# Fitting a minibinder to a HicB-like antitoxin domain

The surface this binder covers is made of exposed strand edges and neighbouring loops, where hydrophobic side chains lie among charged ones. It belongs to a HicB-like antitoxin domain-containing protein from Chloroflexota.

Target sequence: MPNKKPSIEFKIDIIVKPDEGGFHAYCPALKGLHVGGDTKEEALQNARDAATAYLESLIKHGDPIPLRVVRRESKSVSSNISRYTEELKVACII

Starting binder, 91 residues: GNEFVFSPSKKGKKGLYYYIPRYKGKNMKALKASPNVFAVESEEFVIRFELDGEYITIRILSKKEAKEKMKNYEEISLEEAERLMDEFLNQ

The two are predicted to dock like this:
């Protein structure tokens, strides 16, 4: 029996950069979202999971979601910084 | 198709970053209270959007809740709802 959960898709940028023996990932649009990983792929996946949970919480609680965030903290001068645009399917329990 | 999808701006403003809420449903229609407050309705639930500057509030309502809380909304086409969202996202 299928769960009748609405699903909303978001497109979000995730920044991954080197950080003392591993990688650090964050979403410029989602304040306070910072995760790590031993590889770029791990940090990216952890960030995807964290961003999904972050958005689920905002929708569940009726909190405002920032859609127009100007990236300003990154000068993007380092060649080791990777930017990924990820599509997140956010399932929302009624 | 039976899909309500918002697209990002193709204008490409430097430094501007977008979320794109996407929703898929069957037999959909749309409802509007104002250019900044509208919803899409499927057979199972209603998703209400409130647009405010650089923010969007998204609420999911049962059909019963929507009937009670949105009885004064105007029925509009899905195309019009998409246009309202696109205008907001591209500013």
């Amino acid at each position: 029996m299928p769960n009748k959960k609405p699903s909303i898709e978001f497109k979000i940028d995730i920044i991954v950069k080197p950080d003392e023996g591993g990688f650090h990932a964050y979403c410029p649009a989602l304040k306070g979202l910072h995760v790590g990983g031993d590889t770029k792929e791990e940090a990216l996946q952890n960030a995807r999971d964290a961003a999904t949970a972050y958005l689920e919480s905002l929708i569940k609680h009726g909190d405002p979601i920032p859609l127009r965030v100007v990236r300003r903290e990154s000068k993007s001068v380092s060649s080791n910084i990777s930017r990924y645009t990820e599509e997140l399917k956010v399932a929302c329990i009624i | 198709g039976n899909e309500f999808v918002f697209s990002p701006s193709k204008k490409g403003k430097k430094g501007l970053y977008y979320y794109i809420p996407r929703y898929k449903g069957k037999n959909m229609k749309a409802l509007k209270a104002s250019p900044n407050v509208f919803a899409v309705e499927s057979e199972e639930f209603v998703i209400r959007f409130e647009l405010d500057g650089e923010y969007i509030t998204i609420r999911i309502l049962s059909k019963k809740e929507a009937k009670e809380k949105m009885k004064n909304y105007e029925e509009i086409s899905l195309e019009e709802a998409e246009r309202l969202m696109d205008e907001f996202l591209n500013q």

All structures and outcomes here are computed predictions, untested by experiment. Each trial edits the best binder so far, called the parent sequence.

## The central strand and its flanks

Binder I47, in strand 5, rests against target I8. Would I47→V bind less well than the parent sequence? No, it is predicted to bind about as well, and the parent stays. Valine makes no lasting target contact, which suggests that this one contributes little.

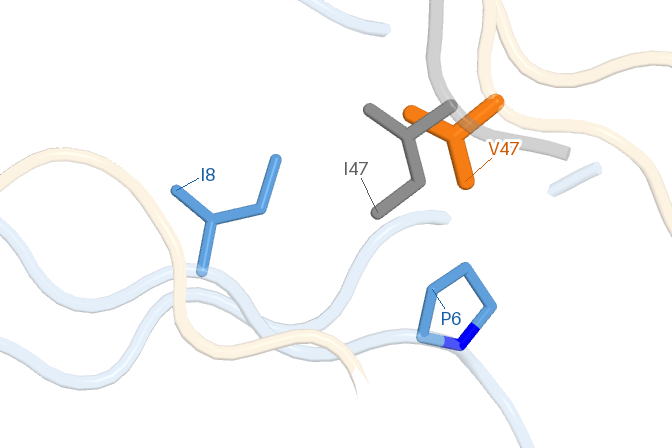
Binder edit I47→V, with the old side chain in gray, the new in orange and target P6 and I8 in blue. Throughout, dashed lines are the polar contacts of just the one model drawn; the text counts only contacts that most of the models share.

Binder loop residue E54 shares a backbone hydrogen bond with target L67 and lies against target R68. Does E54→Y improve binding? No, predicted binding is on a par, and the edit is dropped. Tyrosine keeps both contacts, so the acidic group appears dispensable.

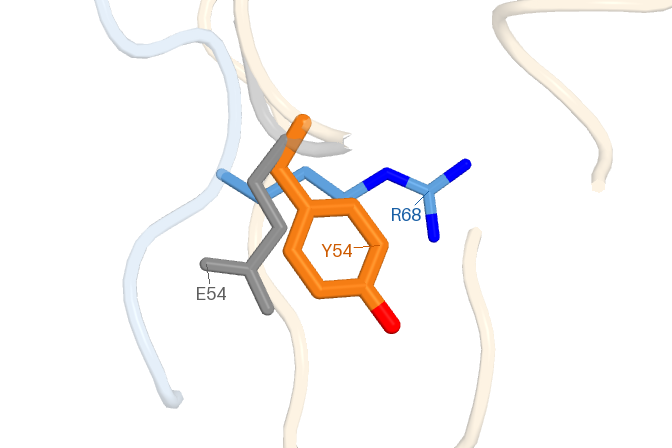
E54→Y beside target R68.

In binder strand 2, Y17 touches target D13 and V69, while R22 pairs with target E9 and forms a salt bridge with target E87. Binder loop residue F45 meets target P6. Do Y17→H, R22→W and F45→H bring stronger binding? No, predicted binding weakens, and the parent stays. The binder shifts: H45 reaches target I94, but H17 and W22 only graze the surface. A loosened strand 2 may be responsible, though no single edit can be blamed.

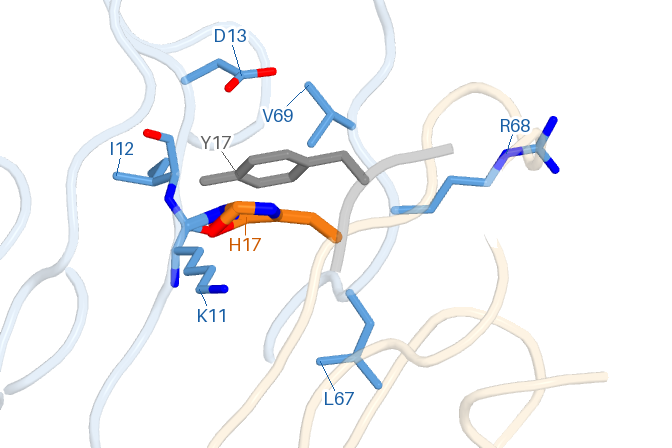
Y17→H near target K11, I12, D13 and V69, with the old binder overlaid on the new pose.

Binder Y17 lies on target D13 and V69, nearby I20 on target K11, and loop residue I56 on target I65 and L67. Would Y17→D, I20→R and I56→G weaken binding? No, the prediction is about the same, and the parent stays. In a shifted pose, D17 forms a salt bridge with target R71, R20 loses steady contact, and G56 bonds to the backbone of target L67. The new polar contacts may offset lost packing.

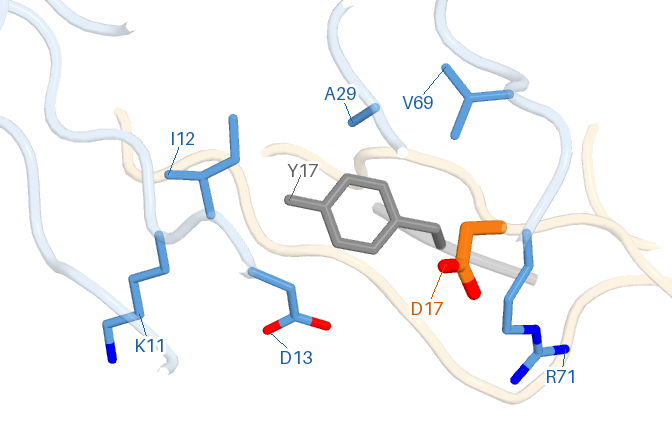
Y17→D among target D13, V69 and R71.

Binder loop residue Y55 covers target P64, I65 and P66. Does Y55→N improve on the parent sequence? No, predicted binding declines, and tyrosine stays. Asparagine reaches only target P64. In this loop arrangement, a short polar side chain probably gives up hydrophobic contact with nothing in return.

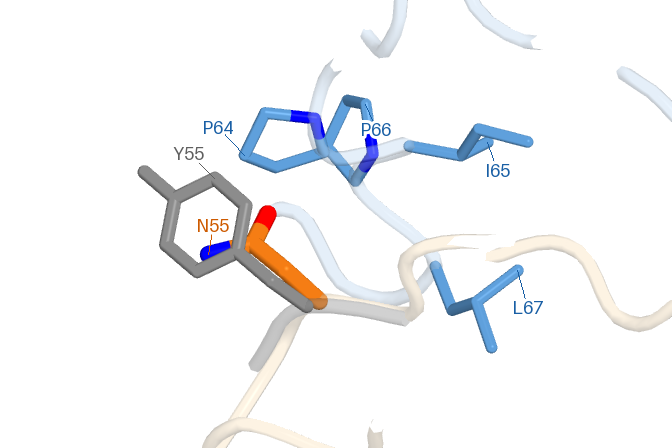
Y55→N against target P64, I65, P66 and L67.

## The hydrophobic patch beside strand 2

Binder Y19, in strand 2, touches target F10, I12, A29, I65, P66 and L67. Does Y19→I strengthen binding? Yes, stronger binding is predicted, and this becomes the parent sequence. Isoleucine keeps the backbone bond to target L67 and adds contact with target L30, while binder Y17 gains target P28 and R71. A compact, branched side chain, well suited to strands, probably fits this patch better than a bulky ring with a hydroxyl.

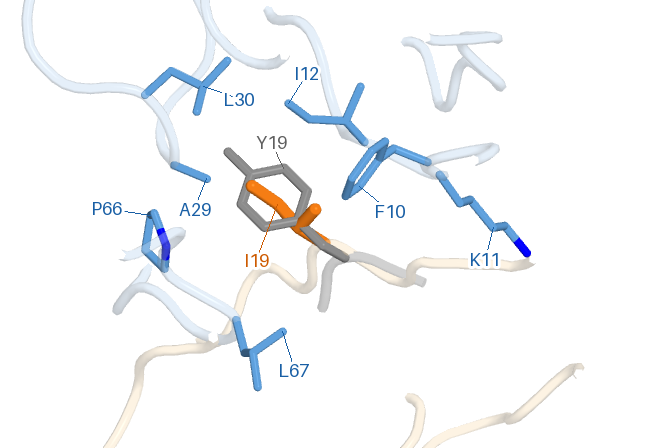
Y19→I among target F10, I12, A29, L30 and L67.

Binder Y17 now touches target D13, P28, R71 and R83, and I19 occupies the hydrophobic patch. Would Y17→Q with I19→Y bind less well? Yes, less well in the prediction, so neither is kept. Q17 makes only glancing contact, and Y19 turns to target K11. Undoing the isoleucine plausibly explains part of the loss, but the share due to glutamine is unknown.

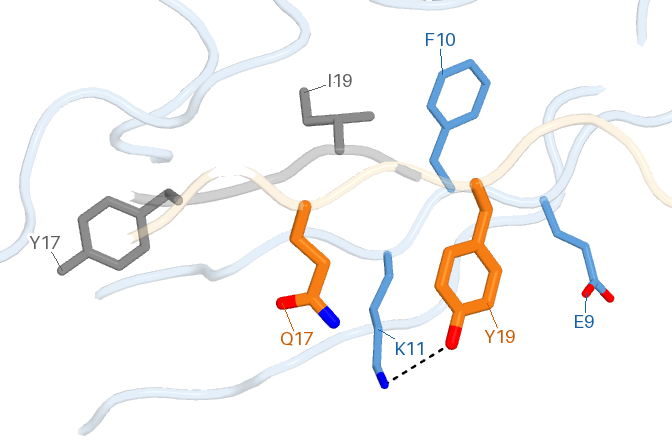
I19→Y and Y17→Q near target E9, F10 and K11, with the old binder overlaid on the new pose.

Binder I19 sits in the patch, R22 meets target E9 and E87, and F45 touches target K4, K5, P6 and I94. Do I19→R, R22→P and F45→G improve binding? No, predicted binding declines sharply, and the parent stays. The pose shifts, R19 merely brushes target E9, and the other two lose steady contact. Each could contribute: arginine brings charge to a nonpolar site, proline cannot donate a backbone hydrogen bond, and glycine has no side chain to pack.

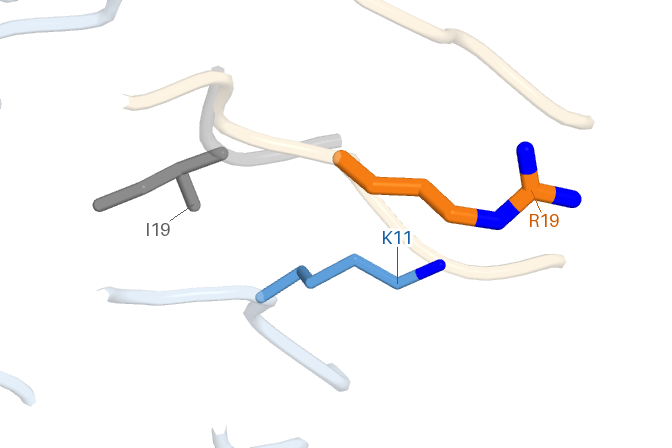
I19→R near target K11, with the old binder overlaid on the new pose.

## The charged rim and outer loops

Binder Y18, in strand 2, leans on target R68, E54 bonds to target L67, and T57, in strand 6, touches target G62. Do Y18→D, E54→W and T57→I bring stronger binding? No, predicted binding matches the parent sequence, which stays. D18 meets target A29 but lies near the like charge of target D13, and I57 keeps the old contact. W54 now covers target R68, perhaps compensating for the lost tyrosine.

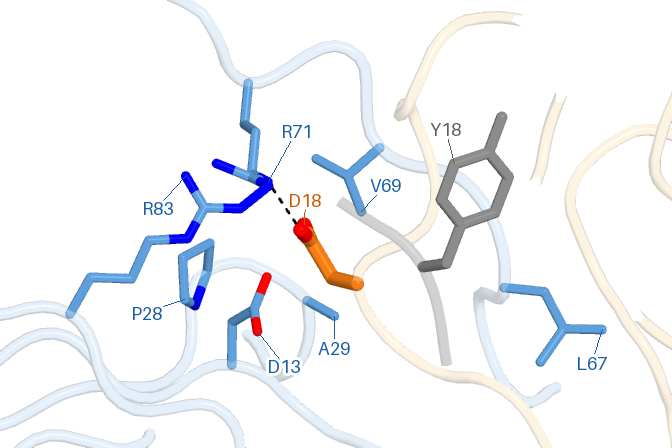
Y18→D near target D13, P28 and A29.

Binder L16, early in strand 2, rests on target V70. Would L16→K bind less well? No, it is expected to bind about as well, and leucine stays. Lysine only skims target R68 and V69, and neighbouring hydrogen bonds to target V69 and R71 disappear. The contacts do not explain why this costs so little.

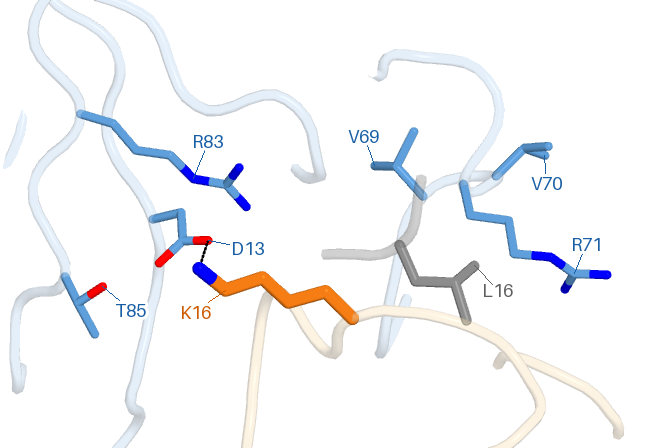
L16→K near target V69, V70 and R71.

Binder loop residue G15 bonds to the backbone of target R71, L16 touches target V70, and R22 meets target E9 and E87. Do G15→L, L16→E and R22→N improve binding? No, computed binding declines, and all are dropped. E16 gains a salt bridge with target R83, but L15 loses the backbone bond, and N22 keeps only its backbone pairing with target E9. Losses at both ends of the strand may outweigh the new charge pair.

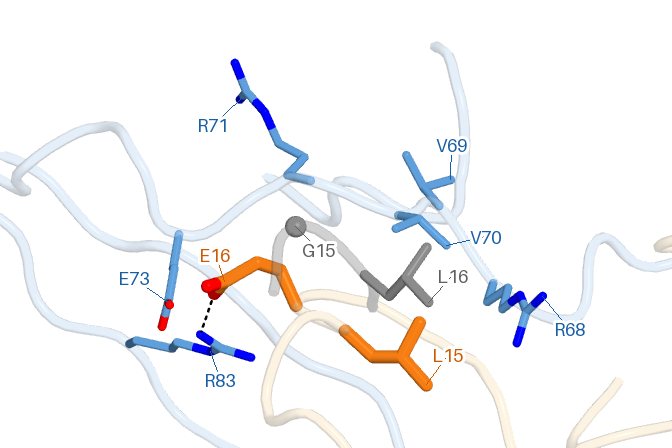
L16→E and G15→L near target R68, V70, R71 and R83.

Binder loop residue E44 touches target K4, whereas binder G12, in a loop, and K63, in helix 1, have no steady partner on the target. Do G12→V, E44→D and K63→E strengthen binding? Yes, stronger binding is predicted, and all three enter the parent sequence. None of the new residues holds a target contact, but binder L16 and N90 gain target R68, and binder P21 gains target L67. The effect seems indirect, and its source is unclear.

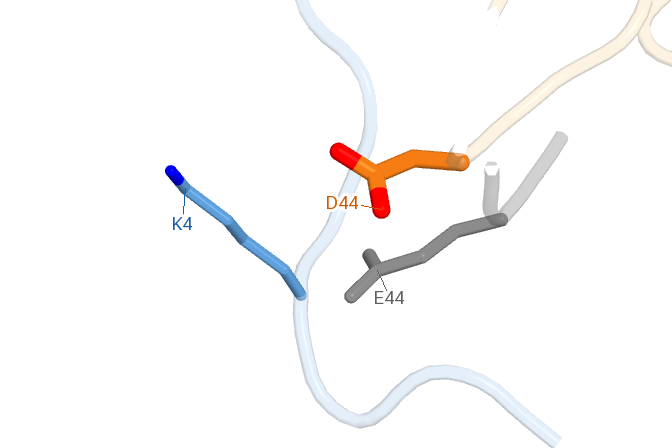
E44→D beside target K4.

Binder loop residue K10 lies near the like charge of target R68. Binder L89, in helix 2, touches target L67 and bonds through its backbone to target R68. Would K10→E with L89→I bind less well? Yes, predicted binding is weaker, and the parent stays. E10 forms a salt bridge with target K11 but approaches target E87, while I89 keeps its hydrogen bond and loses target L67. Either the new repulsion or the lost packing could be the cause.

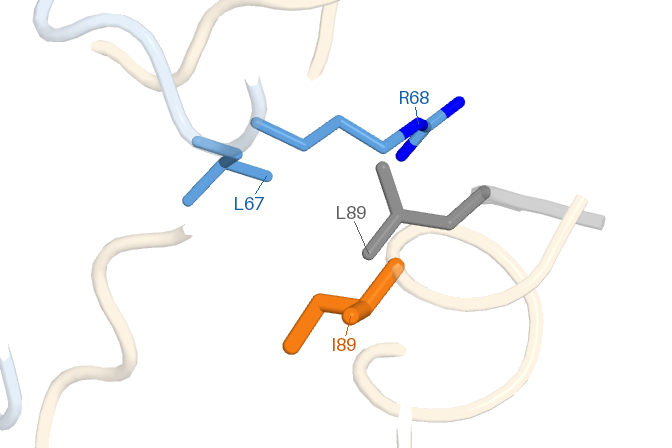
L89→I near target L67 and R68, with the old binder overlaid on the new pose.

## Backbone pairing around target L67

Binder Y17 pairs with target V69 and touches several residues around target D13, R22 forms salt bridges with target E9 and E87, and Y55 covers target P64 to P66. Do Y17→N, R22→I and Y55→A improve binding? No, predicted binding declines, and none is kept. N17 pairs with target V70 instead, I22 loses the salt bridges, and A55 hardly reaches the target. Altered strand pairing and lost side-chain contacts may both matter.

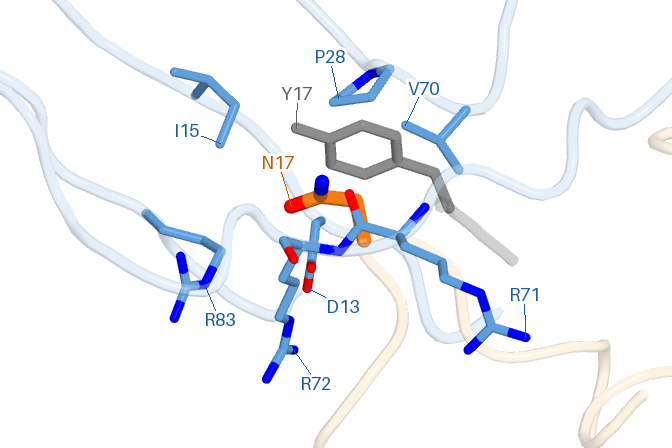
Y17→N near target D13, P28, V70 and R71.

Binder F6, in strand 1, grazes target L67, and I19 pairs with that residue's backbone while filling the patch. Do F6→L and I19→R bring stronger binding? No, predicted binding weakens greatly, and the parent stays. The binder takes a different pose, with L6 out of steady contact and R19 forming a salt bridge with target E9. Both trials containing I19→R suffer large losses, suggesting that the patch rejects this charged side chain, although neither tests it alone.

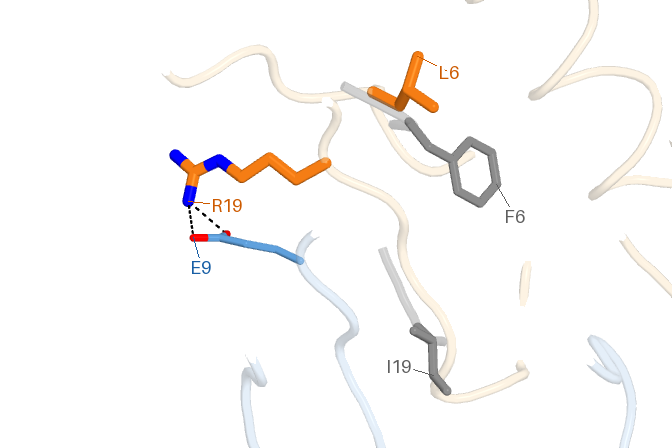
I19→R and F6→L with target E9, and the old binder overlaid on the new pose.

Binder Y55 covers target P64 to P66, while I56 bonds to the backbone of target I65 and touches target L67. Would Y55→K with I56→G bind less well? No, it is predicted to bind better, and both edits are kept. K55 and G56 form backbone bonds with target R68 and L67, respectively. Flexible glycine may let the loop realign, making up for a ring whose loss was costly with Y55→N. Neither edit is tested alone, so the credit goes to the pair.

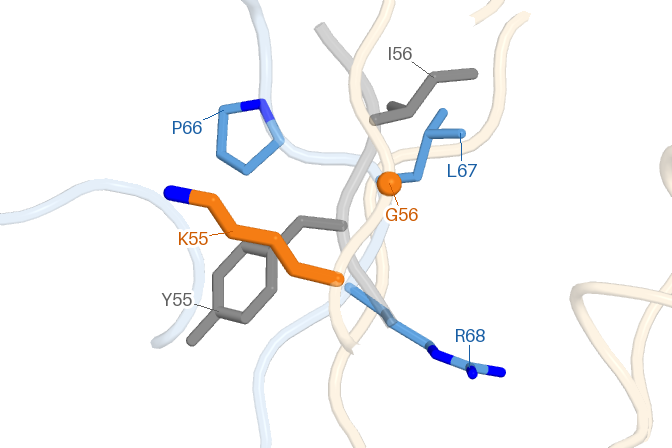
Y55→K and I56→G beside target P66, L67 and R68, with the old binder overlaid on the new pose.

## The whole interface

The best design carries G12→V, Y19→I, E44→D, Y55→K, I56→G and K63→E, and is predicted to bind far better than the starting binder.

Final sequence: GNEFVFSPSKKVKKGLYYIIPRYKGKNMKALKASPNVFAVESEDFVIRFELDGEKGTIRILSEKEAKEKMKNYEEISLEEAERLMDEFLNQ

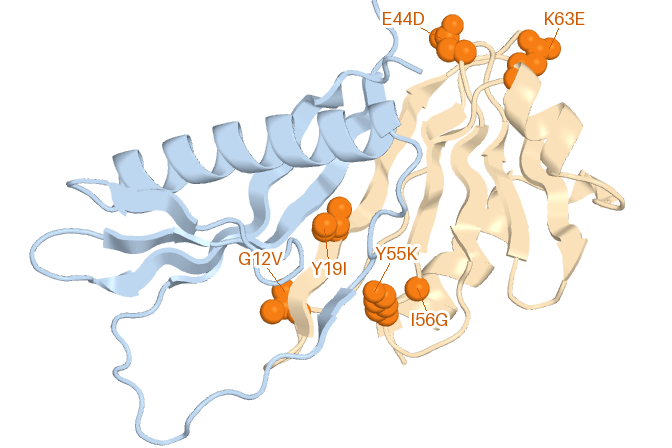
The final complex, with the target in pale blue, the binder in pale orange and the changed side chains as orange spheres.

The predictions favor a binder that pairs its backbone with the target's strand edges and covers the hydrophobic residues between them. Binder strand 2 carries much of this interface. Position 19 does best with isoleucine, a compact nonpolar side chain facing target F10, I12, A29, L30 and I65. Binder Y17 offers broad packing, though aspartate is tolerated in one combination, and binder R22 supplies a positive charge opposite target E9.

On the flanks, the predictions favor binder K55 and G56 together, bonded to the target's backbone, and the best design retains nonpolar binder residues F45, I58, I60 and F88 against the target. Binder positions 47 and 54 tolerate the substitutions tried.

The main thing to avoid is arginine at binder position 19. The predictions also disfavor shrinking binder Y55 without compensating backbone bonds and, on the weaker evidence of combined edits, replacing binder G15, R22 or F45. A new salt bridge does not reliably improve predicted binding when it comes at the expense of packing or strand pairing.